Researcher: The target is an XRE family transcriptional regulator from Fibrobacter: MYYEPLLLHEAVRLLLISIRQKRRHTQHSLSLESGISRQFISQMECGMKLPSIVTLSQLSLALKTNMSTLVVELDRIYQHLFRQRQARQDDNTEDYSARNAADTRTPSLEYIRRARGLDKP

The starting minibinder is: MRYSRSRRRKLDAKMSRYLRAQRRAEENGFPDEAIEDLDDAQDDFFSAFPDSDQVIDFYFEFKARQ

This is the structural model for those sequences.
């Protein structure tokens, strides 16, 4: 089974925004508490960067939760994103679906591809 | 439709502002001012929903209307 890297970037983005807001952190206060730079937090929340295992542990401590809880929630968000994308594709006829697959991507996924040079001509 | 016409217009505006702030931060290499603006727009948009599932659902509906 494969997790799509670009969709995983989007899931990390949504996870971090969601739990940071639930813990009433700004990016600045999370930066101070975790020791992770505010720029790196912003880049993860834009879908540009993935956390290492070490970074994930720093985030879990600062957000007063367990790494296992973060990973379970990450996977739940990923599966929701995946199903939403599949539901959009399944609404089309077979002649129609191939052209519209690119149109169902989130803005963050297209941004990640451009920022990492994956969309270069 | 889950949202009234007025509420959808408000949510669309929040989404558009958020996406614009994100693009501006990317284009300028994430300077402090752009990060501040992005953080504000992001928090304003995401706080309009009770959870990330509804954000995801709204995003896909927004894209389908573009």
């Amino acid at each position: 089974m494969y997790y799509e890297p670009l969709l995983l970037h989007e899931a990390v983005r949504l996870l971090l925004i969601s739990i940071r807001q639930k813990r009433r952190h700004t990016q600045h206060s999370l930066s101070l508490e975790s020791g992770i730079s505010r720029q790196f937090i912003s880049q993860m929340e834009c879908g540009m960067k993935l956390p290492s295992i070490v970074t994930l542990s720093q985030l879990s401590l600062a957000l007063k939760t367990n790494m296992s809880t973060l990973v379970v929630e990450l996977d739940r968000i990923y599966q929701h994103l995946f199903r939403q994308r599949q539901a959009r594709q399944d609404d089309n006829t077979e002649d129609y679906s191939a052209r519209n697959a690119a149109d169902t991507r989130t803005p963050s996924l297209e941004y990640i591809r451009r920022a990492r040079g994956l969309d270069k001509p | 439709m889950r949202y009234s016409r007025s509420r959808r217009r408000k949510l669309d505006a929040k989404m558009s502002r958020y996406l614009r702030a994100q693009r501006r931060a990317e284009e300028n290499g994430f300077p402090d001012e752009a990060i501040e603006d992005l953080d504000d727009a992001q928090d304003d948009f995401f706080s309009a929903f009770p959870d990330s599932d509804q954000v995801i659902d709204f995003y896909f509906e927004f894209k389908a209307r573009q």

Modeller: Every structure and binding outcome here comes from prediction, not measurement.

Researcher: What do Q42M and Y59H do to the starting binder?

Modeller: Together they are predicted to be neutral, so neither is kept. In binder helix 2, M42 still rests against target I17, replaces a hydrogen bond to target E45 with packing, and adds a backbone hydrogen bond with target Q21. In helix 3, H59 gives up the tyrosine's contacts with target R105, T106 and P107. Gains and losses may cancel.

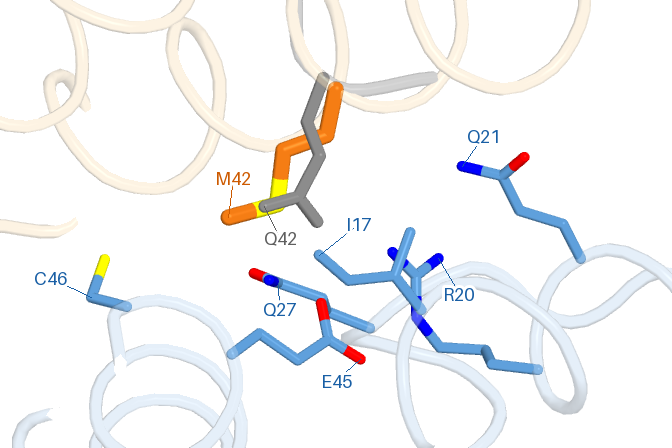
Binder Q42M, with the old side chain gray, the new one orange, and target residues including I17, Q21 and E45 blue. These views use one predicted model apiece and draw its polar contacts as dashes; the text counts only contacts that most of the models share.

Researcher: What about Q22E, in binder helix 1?

Modeller: The ranking is essentially unchanged, and the starting design remains the current lead. The glutamine only grazes the target, whereas glutamate forms a salt bridge with target R13 and lies against C46. Binder Q42 meanwhile loses its hydrogen bond to target E45, which may offset the gain.

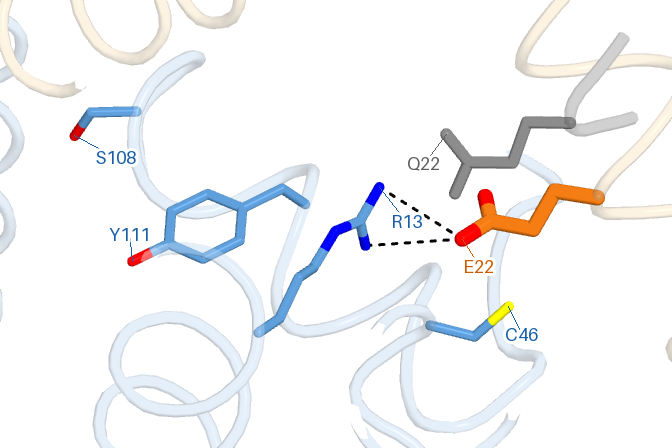
Binder Q22E beside target R13, C46 and Y111.

Researcher: How does I56L fare in helix 3?

Modeller: It ranks lower and is dropped. Binder I56 nestles among target L14, H80, L81 and Q84. The leucine variant cannot be placed reliably, so its contacts are unknown. Leucine is similarly hydrophobic but branches differently, suggesting that shape matters here.

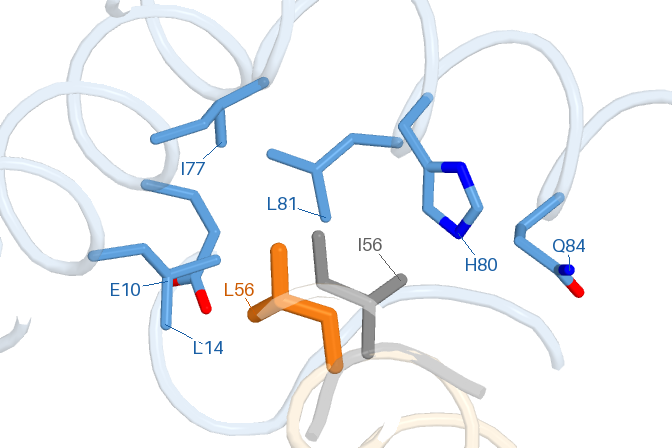
Binder I56L, overlaid on the earlier pose, near target L14, H80, L81 and Q84.

Researcher: And I56L together with F60Y?

Modeller: Predicted affinity is lower, so both are discarded. Binder F60, a helical turn from I56, lies against target Q84, R88 and T106. No dependable pose emerges for the variant, and because I56L is unfavorable alone, the tyrosine's effect is unclear.

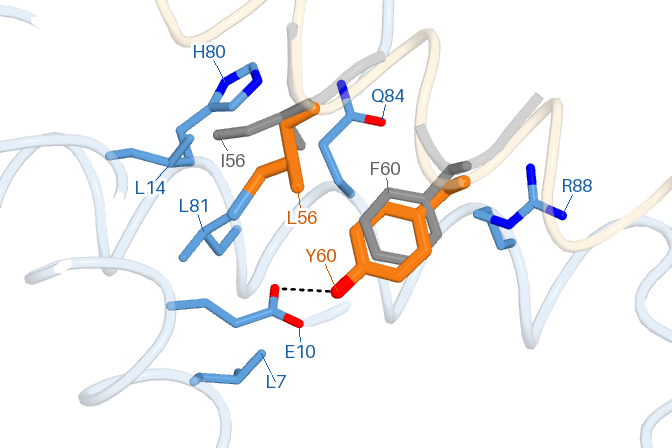
Binder I56L and F60Y with target L14, H80, L81, Q84 and R88.

Researcher: What happens with D39H in helix 2?

Modeller: It is predicted to destabilize the complex and is not kept. Binder D39 forms salt bridges with target R20 and R38 and touches Q27. The variant's placement is uncertain, but a mostly uncharged histidine is probably a poor partner for those arginines.

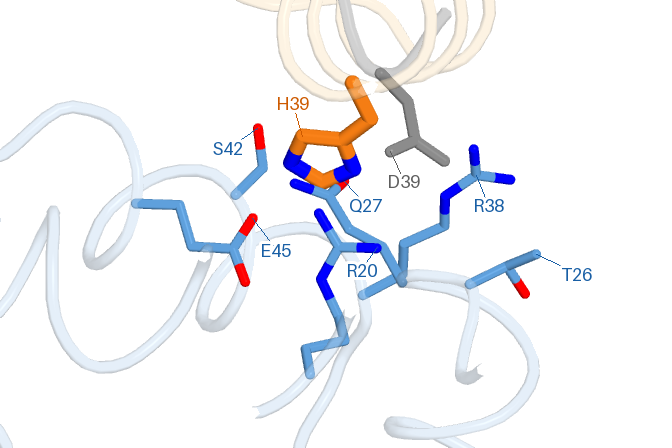
Binder D39H, overlaid on the earlier pose, near target R20, Q27 and R38.

Researcher: This round combines Q22E, F46Y and S52P. What is the result?

Modeller: The design ranks higher and becomes the current lead. Binder E22 pairs with target R13, and Y46 keeps the phenylalanine's packing against target L14 and I17. In helix 3, where serine scarcely reaches the target, P52 settles against target S18 and I77, plausibly because its ring offers more nonpolar surface. The pose also shifts: binder D39 loses its salt bridge to target R20 but hydrogen bonds to target Q27 and S42. Q22E alone is neutral, and no single substitution can take the credit.

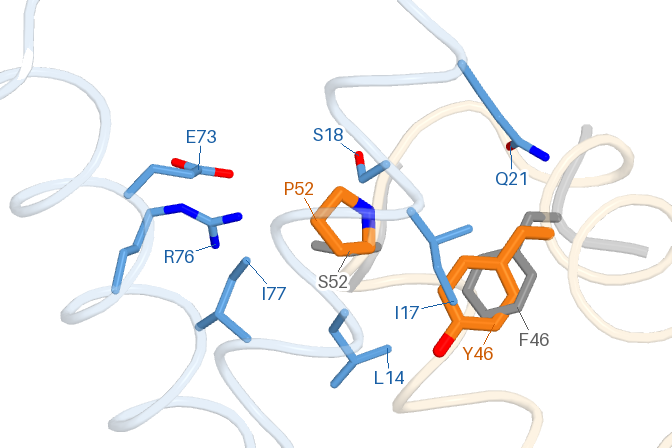
Binder F46Y and S52P with target L14, I17, S18 and I77.

Researcher: What does F60I do to that design?

Modeller: It is predicted to be strongly deleterious, so F60 stays. The ring now lies against target Q84, R85 and R88, and the variant has no trustworthy pose. A smaller, branched side chain may cover those long side chains less well.

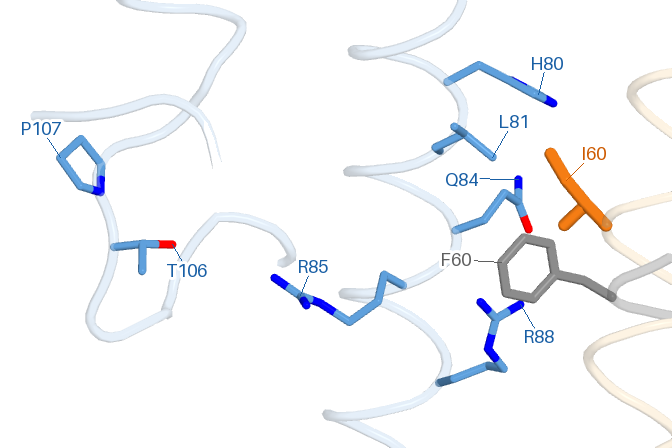
Binder F60I near target Q84, R85 and R88.

Researcher: And Y18W, in helix 1?

Modeller: It ranks far lower and is rejected. Binder Y18 hydrogen bonds to target R13. Tryptophan is bulkier and lacks the hydroxyl; either could matter, but the variant's position is too uncertain to tell.

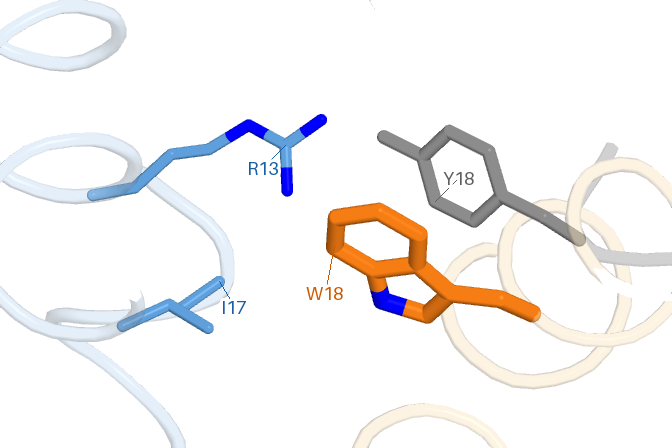
Binder Y18W beside target R13 and I17.

Researcher: How does Y59Q compare?

Modeller: The modelled interface improves, and Q59 joins the current lead. Binder Y59 has no consistent contact by this stage, and glutamine only brushes target E10, R116 and L118. Binder D39 gains a salt bridge with target R38 elsewhere, but the local contacts do not explain the result.

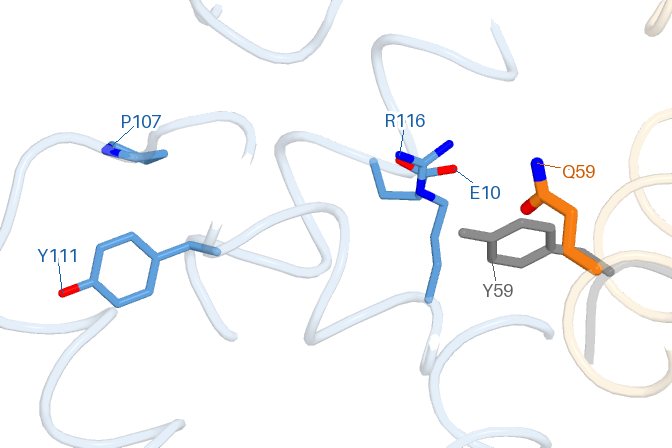
Binder Y59Q near target E10, P107, Y111 and R116.

Researcher: What about Y46W, in helix 2?

Modeller: Predicted affinity is much lower, so Y46 remains. Tryptophan retains the packing against target L14 and I17 and also reaches S18 and Q21. However, the binder shifts, losing hydrogen bonds from its D39 to target S42 and from its D43 to target Q21. The larger ring seems to fit only at its neighbors' expense.

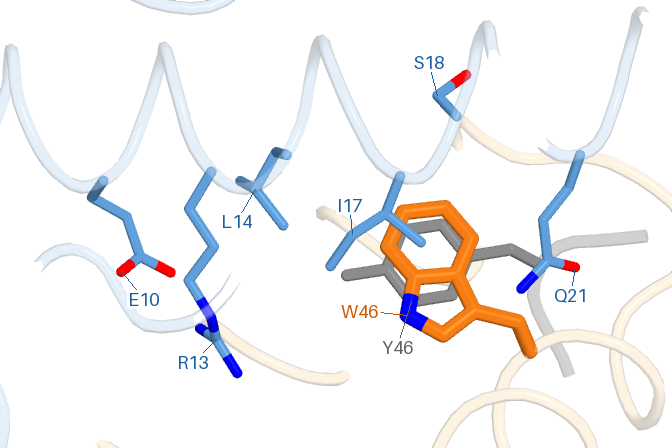
Binder Y46W with target L14, I17, S18 and Q21.

Researcher: What follows from E26I, in helix 1?

Modeller: It is predicted to stabilize the complex and is carried forward. Glutamate touches target L109 and forms a salt bridge with R113; isoleucine gives up that bridge and sits against target M48 and L109. This nonpolar patch appears to suit a hydrophobic partner. In the nearby binder loop, G29 gains a backbone hydrogen bond to target Q39, and F30 gains packing against target Q39 and S42.

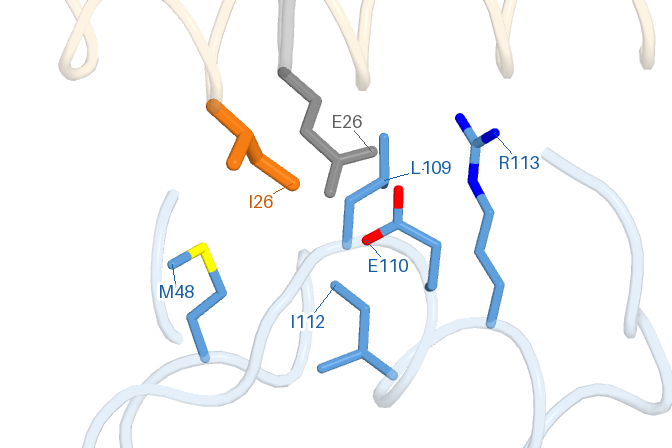
Binder E26I beside target M48, L109, I112 and R113.

Researcher: How do I26Y, F30H and Q59W fare together?

Modeller: The modelled interface deteriorates sharply, and none is kept. In a shifted pose, binder Y26 loses the isoleucine's hold on target M48 and L109. H30 merely skims target M48, whereas F30 spreads across target Q39, S42, Q43, C46 and M48. W59 meets target P107 and E110, replacing the hydrogen bond that Q59 now makes to target R13. Lost packing around the loop is a likely cause, though the substitutions cannot be separated.

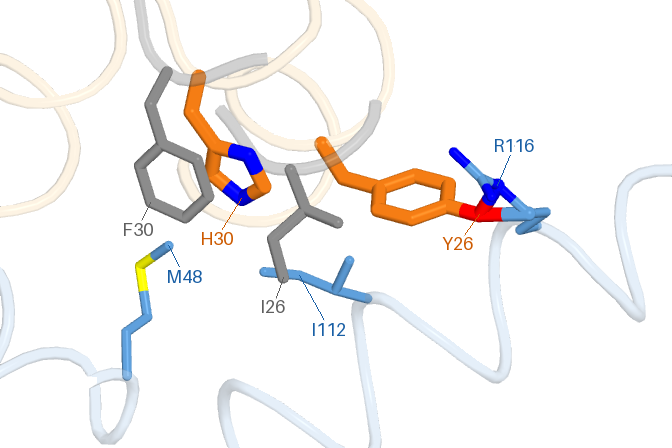
Binder F30H and I26Y near target M48, I112 and R116, with the old binder overlaid on the new pose.

Researcher: And I56L with Q59Y?

Modeller: That pair ranks far lower, leaving the current lead unchanged. It alters both the isoleucine beside target L14 and L81 and the glutamine bonded to target R13. The new contacts cannot be assigned reliably. The result agrees with the earlier I56L rounds, although Q59Y may contribute.

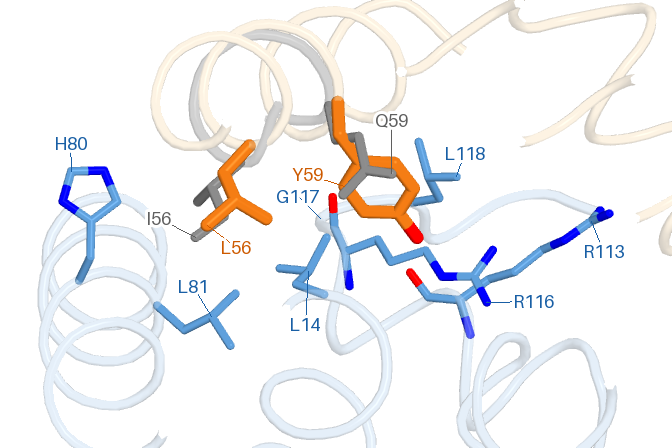
Binder I56L and Q59Y, overlaid on the earlier pose, near target L14, H80, L81 and R116.

Researcher: What do E22N, D57A and Q59R do?

Modeller: They are predicted to destabilize the complex greatly and are dropped. Binder E22 now has salt bridges to target R113 and R116, which neutral asparagine cannot keep. A57 loses the aspartate's hydrogen bonds to target H80 and Q84. R59 pairs with target E10 but brings positive charge close to target R13. Each substitution makes the binder more positive, which probably suits this arginine-rich surface poorly.

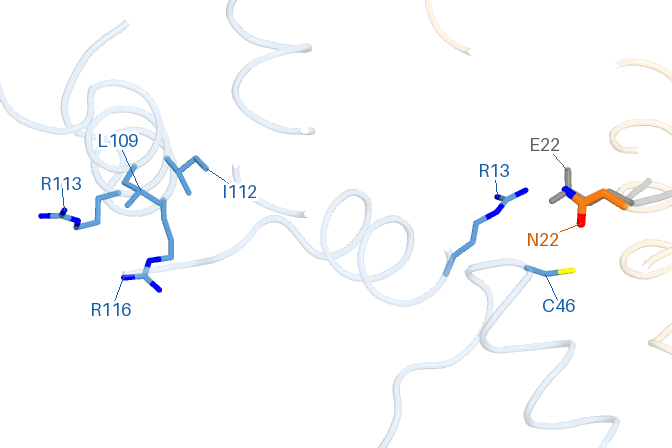
Binder E22N with target R13, C46, R113 and R116.

Researcher: What about R23V with D43A?

Modeller: The pair is predicted to be beneficial and enters the current lead. In helix 1, binder R23 sits near the like-charged target R113, while valine rests against target L109 and R113. Binder I26 also gains contact with target I112. In helix 2, A43 surrenders a salt bridge to target R20 and a hydrogen bond to Q21. Reduced repulsion and added packing may outweigh that loss, but neither substitution is tested alone.

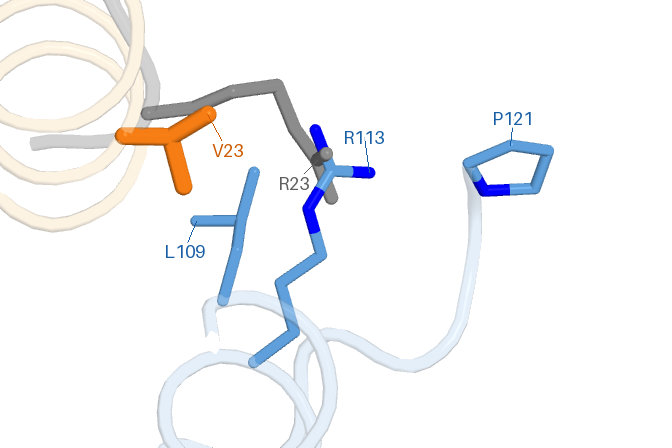
Binder R23V beside target L109, R113 and P121.

Researcher: How does F60I fare in this background?

Modeller: It ranks lower, so phenylalanine is retained. Isoleucine still touches target Q84 and R88 but loses R85. Binder Y46, D53 and I56 also lose packing against target L14, H80 and Q84, respectively, suggesting that the ring helps seat the surrounding interface.

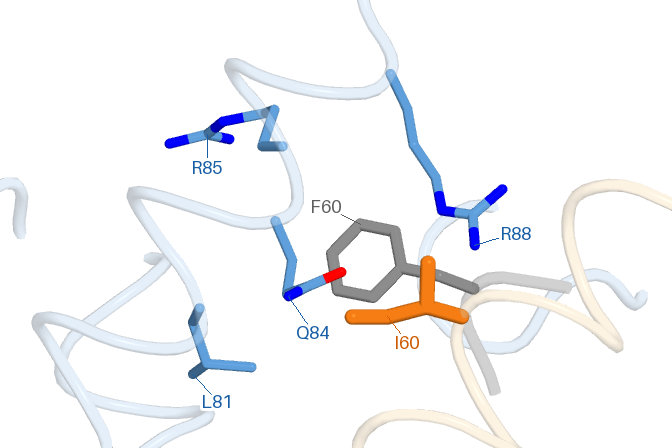
Binder F60I with target L81, Q84, R85 and R88.

Researcher: Which design is best overall?

Modeller: The one carrying Q22E, R23V, E26I, D43A, F46Y, S52P and Y59Q, which ranks far higher than the start and has a confidently predicted interface: MRYSRSRRRKLDAKMSRYLRAEVRAIENGFPDEAIEDLDDAQADFYSAFPDPDQVIDFQFEFKARQ

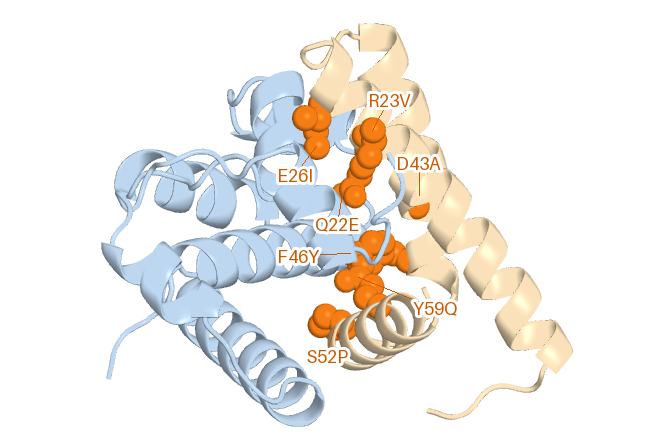
The final complex, with the target pale blue, the binder pale orange, and side chains that differ from the start as orange spheres.

Researcher: What does this target want from a binder?

Modeller: The predictions favor closely fitted hydrophobic and aromatic side chains: binder I56 against target L14, H80, L81 and Q84; binder F60 against target Q84, R85 and R88; and a single ring at binder position 46 against target L14 and I17. They also favor aliphatic I26 on the patch formed by target M48, L109 and I112. Binder V23, F30 and P52 add packing, though their evidence comes from combined substitutions.

Around that packing, the preferred design meets the target's arginines with acids: binder D39 with target R20 and R38, binder E22 with target R13 and R116, and binder D53 with target R76. Hydrogen bonds link binder Y18 to target R13 and binder D57 to target H80 and Q84.

In the binder, the predictions argue against tryptophan at 18 or 46, histidine at 39, leucine at 56 and isoleucine at 60, and, more tentatively, against positive charge facing target R13 or R113.